The target was an LRRNT domain-containing protein from the oyster Crassostrea gigas, possibly a single domain of it, with this sequence: MTTVACPAPCTCRPASSCTGTYVDCSYKGLKEVPTGIPKDTCWLVLRNNQISRIDNNTFKGLPQLEILLLYSNQITTIDNNAFAGLSQLNKLELSYNRITRIDNNTFAGLSRLNILCITRLRVNATCSSACVRTVKDVKKKWQDIQSHTKKEEANRYKRMIKHLRHI

The starting binder was a nanobody (VHH) of 118 residues: QVQLVESGGGLVQAGGSLRLSCVVSGSVKNVYGMGWYRQAPGKQRELVAAITKDGNTYYVDSVKGRFTISKDNAKKTVYLQMNSLKPEDTADYFCNLELLGYYVQMVWGQGTQVTVSS

Backbone model:
């Protein structure tokens, strides 16, 4: 089955900063994450849509996912195991959503997770105070993981950001 | 620091047109996208239109065919041409710049009021 390589609302290309496929579904008015995302996807962009819920099956079958951008959606609900099995996940961006609570197990097993953003902490004052409190609680729980890998992954992350600037 | 200054809002009769401008000043790095949002009294801020670095555009369904987003990279300016305006378009309109650095940053202007009378 090689005839359906990319979900219809999305564009797909070989990723330049991770091994696998770059999938961009930004600004499509999507109410849910599309099906048919390639199994080798390492970089998935779902920003600026209308997604409200991430359930346990949403990212099932994407074991190579390293970068997941879900910011600027309408997410209120994330199931306990929504990110289960994403052992390569390094960056998860959930900022500018409607999340009011995070379950303890939501990020369990994400040992490579270096960057977790649910609200913007160190940028200008455009973020609401509710978002700041949510990020504070999550950040406290993951401080240990972040400090262990911070130097190695920060350099890799900086190279990824520099590359994104050229896309 | 990066600053966004909107202009072009005002009072207009239903069926009329307005062109909003958003000038980006300061040192700009890591731009990932630009957009226009609006917020009516008592409502949440919503995306109206967006334009990516590569020039791809998106519009919320309620404005398709009536609004056009564009940019002028030389002038560091983002435009929103609003035609066939309706009273329900009445809102504060905010320019947005999306920066993807270490964290995502959403830079906002102070807004420009659009009021559409019936």

The site lay across several strands of the target and their adjoining loops. It offered aromatic rings at Y27, Y71 and Y96, positive charges at K28, R47 and K91, negative charges at D24 and E93, and small polar side chains such as N48 and S72. Residues are numbered sequentially along each chain, without an antibody numbering scheme. All structures and binding effects described here were predicted by a model, and none was measured in an experiment.

The first variant carried M106Y, in the binder's CDR3 loop, and it came out far ahead of the starting design in the prediction. The model had been unable to place the starting nanobody on the target with confidence. With tyrosine at 106 it found a defined pose, in which the new residue lay against target Y96 and formed a hydrogen bond with target S72. Tyrosine combines a flat, rigid ring with a hydroxyl group, which probably suited this partly aromatic, partly polar patch better than a flexible methionine. The variant became the running best.

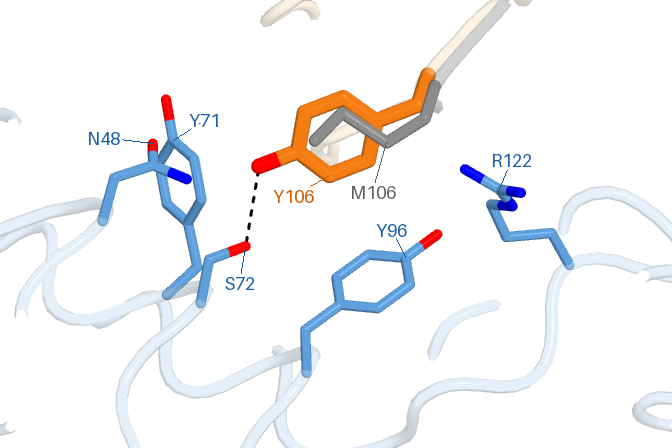
M106Y near target N48, Y71, S72, Y96 and R122, with the old binder laid onto the new pose, the old side chain in gray, the new one in orange and target residues in blue. Each close-up shows one of several predicted models, with close polar atoms joined by dashes; the text goes by what most predictions agree on, which may be fewer bonds.

G33A, in CDR1, ranked far worse than the running best. Binder G33 had only grazed target R47, and with alanine there the model no longer settled on a pose. So slight a contact did not explain the loss. The added methyl group may have lacked room in this arrangement, or the loop may have relied on the backbone freedom of glycine.

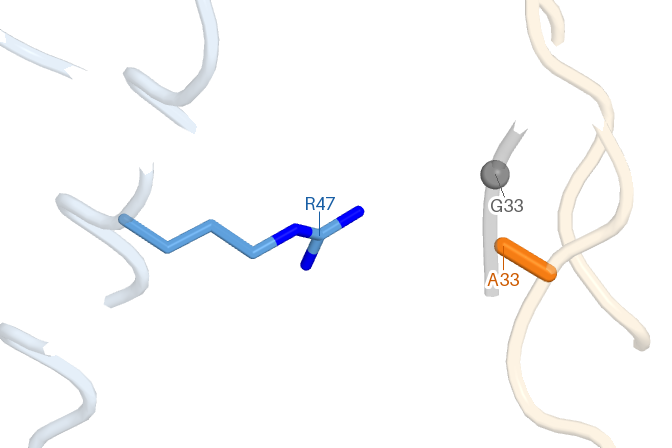
G33A beside target R47.

In CDR2, D54F brought a large predicted loss. Binder D54 had formed a salt bridge with target R13, although it also sat close to the like charge of target D24. Phenylalanine removed both the attraction and the possible repulsion, and the variant could not be placed reliably. A bulky hydrophobic ring was probably a poor substitute for a carboxylate in such charged surroundings.

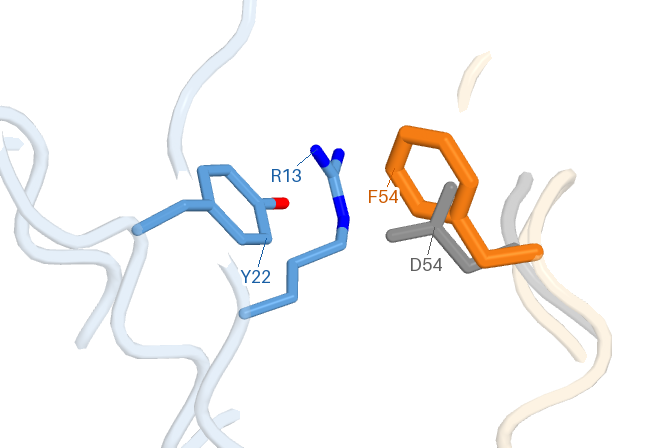
D54F laid onto the earlier design's pose, with target R13 and Y22.

The CDR3 mutation Y103W came out far behind in the prediction. Binder Y103 had rested against target C117 and C127, whereas the tryptophan variant had no dependable pose. Keeping an aromatic residue was therefore not enough. The wider indole may not have fitted the space that held the tyrosine ring.

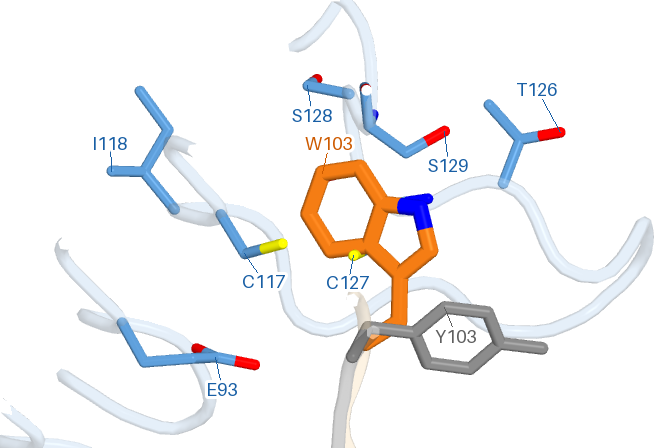
Y103W laid onto the earlier design's pose, among target E93, C117, I118, T126, C127, S128 and S129.

The next variant combined G33A in CDR1 with T52Q and N56D in CDR2, and it ranked better. All three original residues had made only glancing contacts: G33 with target R47, T52 with target D24 and R47, and N56 with target T11 and D24. Now binder A33 and Q52 both packed against target Y27, Q52 formed a hydrogen bond with target R47, and D56 made a salt bridge with target K28. Glutamine reaches farther than threonine, and aspartate supplies a charge that asparagine lacks.

The pose shifted as well. The backbone of binder Y102 gained a hydrogen bond to target K91, and binder Y106 gained one to target N48. In exchange, binder Y32 lost its hydrogen bond to target Y22 and its packing against target L69, and binder D54 lost its salt bridge with target R13. No single mutation could be credited with the gain, but G33A, so costly alone, was evidently acceptable in this company, perhaps because the shift gave its methyl group a place against the target. All three mutations joined M106Y in the running best.

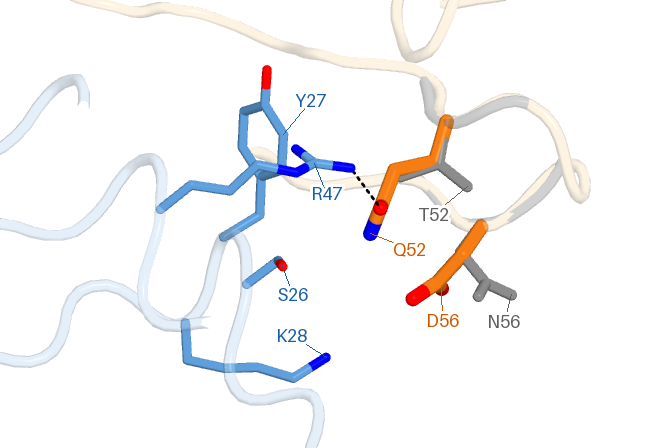
T52Q and N56D with target S26, Y27, K28 and R47, the old binder laid onto the new pose.

Y32K in CDR1, together with L100F and Q105L in CDR3, produced a large predicted loss. In the running best, binder Y32 lay against target R47, L100 lay against target Y71, and Q105 only brushed target Y96. The variant gave no trustworthy pose to compare. Lysine could have been repelled by the target's arginine, and phenylalanine could have crowded its tyrosine, but the effects of the three mutations could not be separated.

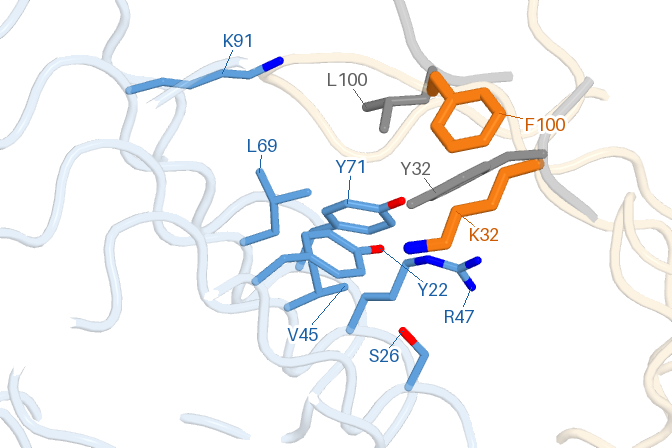
Y32K and L100F laid onto the earlier design's pose, with target Y22, S26, V45, R47, L69, Y71 and K91.

A variant with Y58M in CDR2 and L100Y and V104L in CDR3 ranked far worse. It adopted a different pose, in which binder residue 58 left target Y27 for G29, N49 and Q50, and residue 100 traded its packing against target Y71 for a faint contact with R13. Binder V104 had packed against target Y71 and Y96 while its backbone formed a hydrogen bond with target E93. L104 instead lay against target R47 and Y71, without that bond. Together, the mutations seem to have spoiled the fit to the target's three tyrosines, though none could be blamed individually.

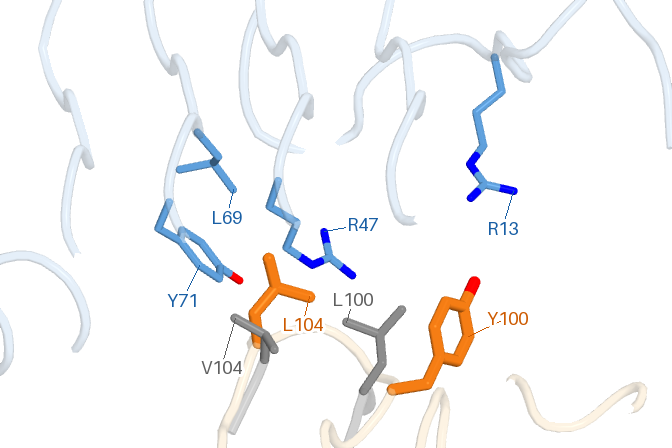
V104L and L100Y with target R13, R47, L69 and Y71, the old binder laid onto the new pose.

With A33Y, the design fell far behind the running best in the prediction. The methyl group of binder A33 had sat against target Y27, and the tyrosine variant could not be docked with confidence. Since even the step from glycine to alanine had depended on context, space at this position was probably tight, with no room for a whole ring.

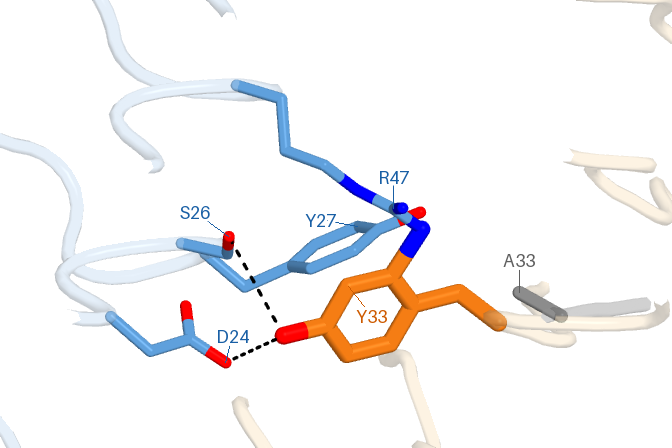
A33Y near target D24, S26, Y27 and R47.

Combining Y32E, V104H and Y106G led to a large predicted loss. These mutations replaced the binder ring that lay against target R47, the valine that met target Y71 and Y96, and the tyrosine that engaged target N48, S72 and Y96. No reliable pose remained. Glutamate might in principle have paired with the arginine, but any such benefit was probably outweighed by putting a larger, polar histidine at 104, by removing the side chain at 106, or by both.

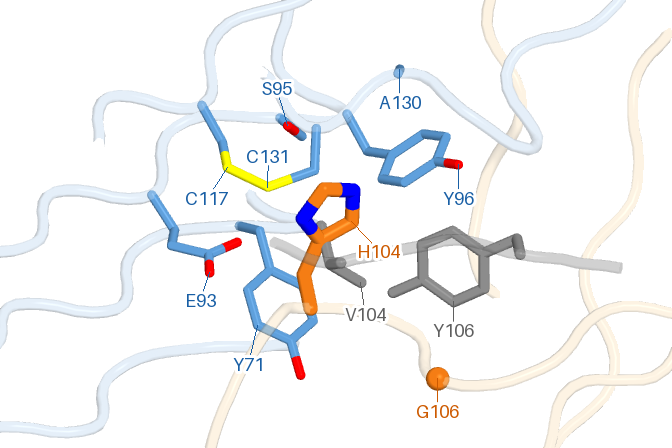
V104H and Y106G with target Y71, E93, S95, Y96, C117, A130 and C131.

Y32A, made on its own, gave a predicted gain. Binder Y32 had packed against target R47, and alanine scarcely reached it. Elsewhere, however, binder Y58 picked up packing against target K28 and G29. The ring at 32 had already lost contacts when the pose shifted, and removing it may have let CDR2 settle closer to the target. A side chain could thus touch the target without being the best choice for its position. Y32A was carried forward in the running best.

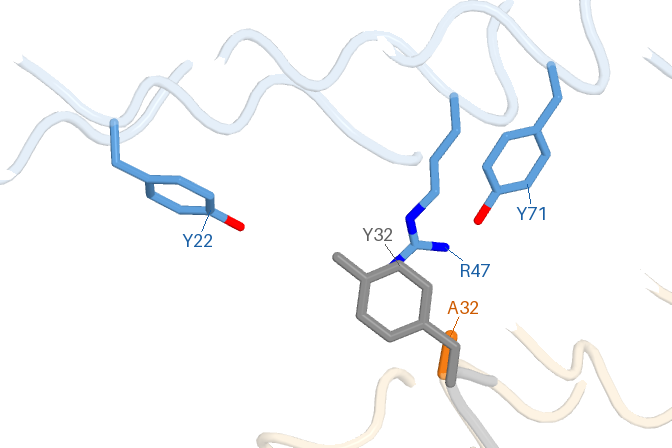
Y32A with target Y22, R47 and Y71.

Y106S ranked far worse. Serine kept a hydroxyl group, but it made neither of the tyrosine's hydrogen bonds to target N48 and S72, and it only skimmed target Y96. Binder Y58 also lost its contact with target G29. The tyrosine ring appeared to do two jobs, providing a packing surface and holding the hydroxyl far enough out to reach its partners.

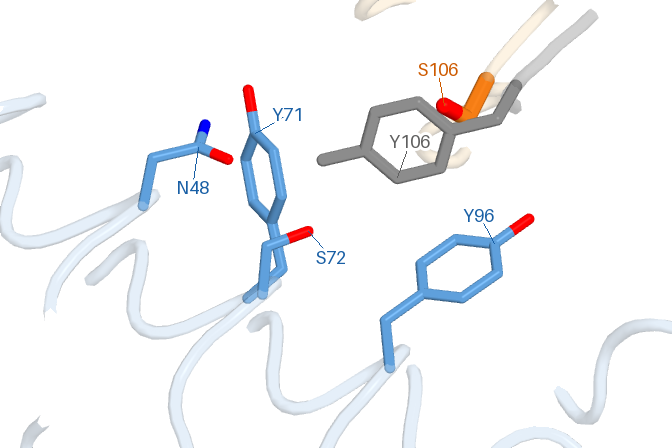
Y106S with target N48, Y71, S72 and Y96.

The CDR3 mutation E98Q came out far behind in the prediction. Binder E98 had formed a salt bridge with target R47 and hydrogen bonds with target Y27 and Y71, while also packing against R47 and Y71. Glutamine is almost the same size and shape, yet the model could no longer place the binder with any certainty. This pointed to a need for the carboxylate itself, which can balance an arginine's charge and accept hydrogen bonds on both oxygens.

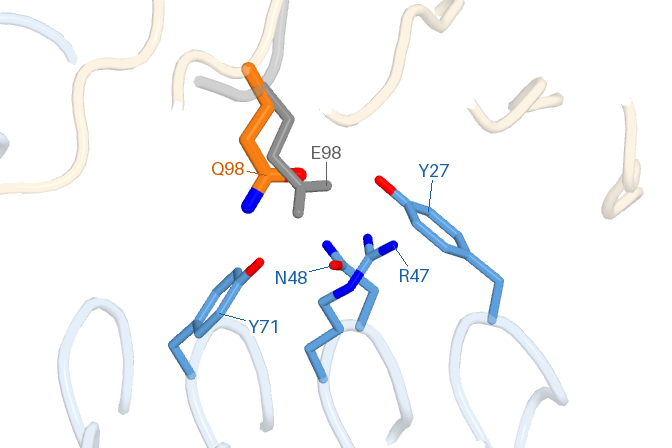
E98Q laid onto the earlier design's pose, with target Y27, R47, N48 and Y71.

Q105S left the ranking essentially unchanged. Binder Q105 had made only marginal contact with target Y96, and serine did the same. Although it sat between the closely engaged V104 and Y106, this side chain seemed to contribute little. The running best kept its glutamine.

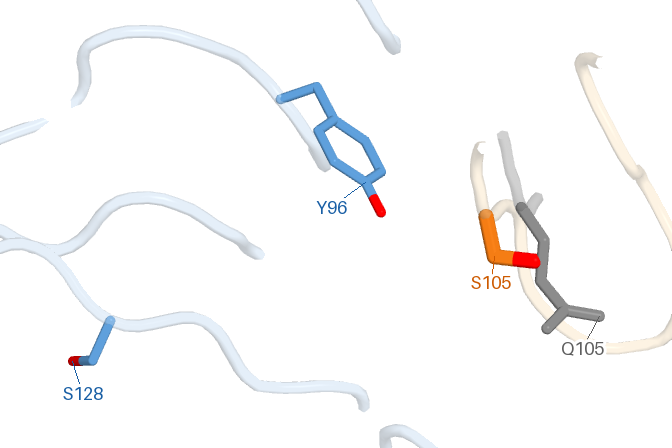
Q105S near target Y96 and S128.

At the same position, Q105R came out about level with the running best. The pose shifted, but arginine still did no more than graze target Y96. Neither a shorter side chain nor a longer, charged one had made a clear difference, which suggested a tolerant position at the edge of the interface. This mutation was not kept either.

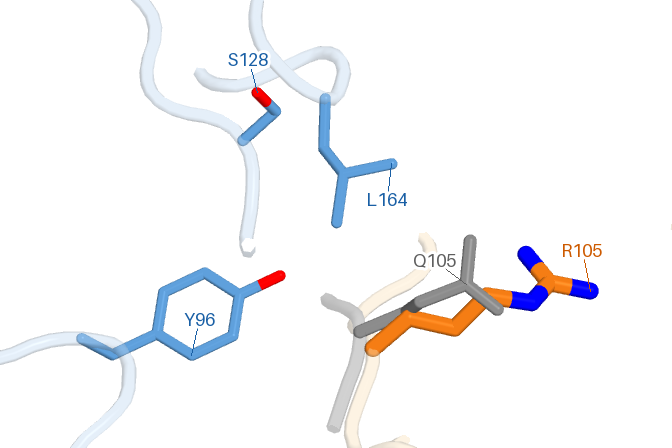
Q105R near target Y96, S128 and L164.

Y106M, which restored the starting residue, ranked worse. Methionine packed against target Y71 and Y96 and made a backbone hydrogen bond with Y96, and binder V104 gained packing against target E93. The hydrogen bonds to target N48 and S72 were gone, however. Unlike the starting design, this variant had a defined pose, presumably supported by the other mutations it carried. The loss was smaller than with serine, consistent with methionine supplying the packing of tyrosine but not its polar contacts, and Y106 stayed.

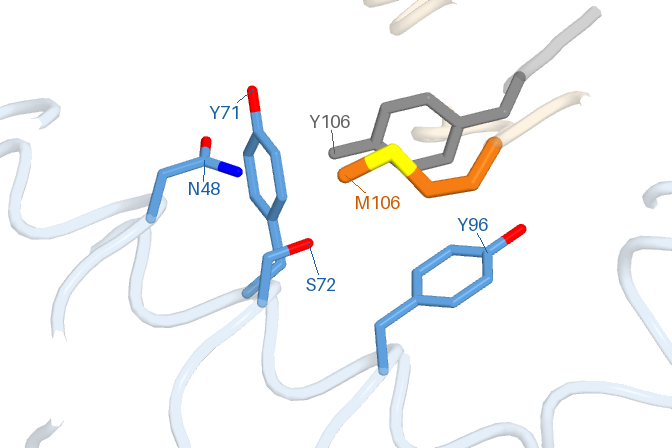
Y106M with target N48, Y71, S72 and Y96.

The best design overall carried Y32A, G33A, T52Q, N56D and M106Y. It ranked far better than the starting nanobody, and its interface was predicted with confidence.

Its sequence was: QVQLVESGGGLVQAGGSLRLSCVVSGSVKNVAAMGWYRQAPGKQRELVAAIQKDGDTYYVDSVKGRFTISKDNAKKTVYLQMNSLKPEDTADYFCNLELLGYYVQYVWGQGTQVTVSS

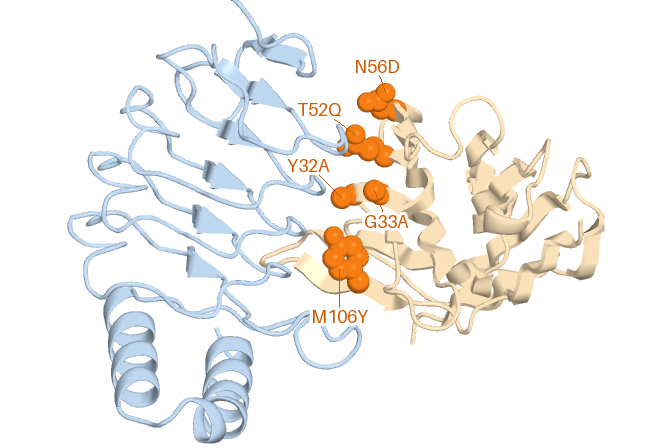
The whole final complex, with the target in pale blue, the binder in pale orange and the side chains that differ from the start as orange spheres.

Against this target, the predictions favored a binder that covered the tyrosines Y27, Y71 and Y96 and matched the polar groups around them. In CDR3, that meant a negatively charged glutamate at 98 for target R47, Y27 and Y71, and a tyrosine at 106 to lie against target Y96 while bonding to N48 and S72. The binder's aliphatic L100 and V104 covered target Y71, with V104 also meeting Y96, although neither was mutated alone. Backbone hydrogen bonds from binder Y102 and V104 tied the loop to target K91 and E93, and binder Y103 rested against target C131.

Around target Y27, the favored arrangement was a cluster of the binder's A33, A50, Q52, Y58 and framework residue L47. Binder Q52 also bonded to target R47, and an acidic residue at 56 paired with target K28, though the mutations at 33, 52 and 56 were shown to help only as a group. Alanine was preferred to tyrosine at binder position 32, while position 105 accepted glutamine, serine or arginine about equally. The predictions argued against neutralizing E98, replacing Y106 or putting a large ring at 33 and, as tested before the pose shifted, against tryptophan at 103 or phenylalanine at 54.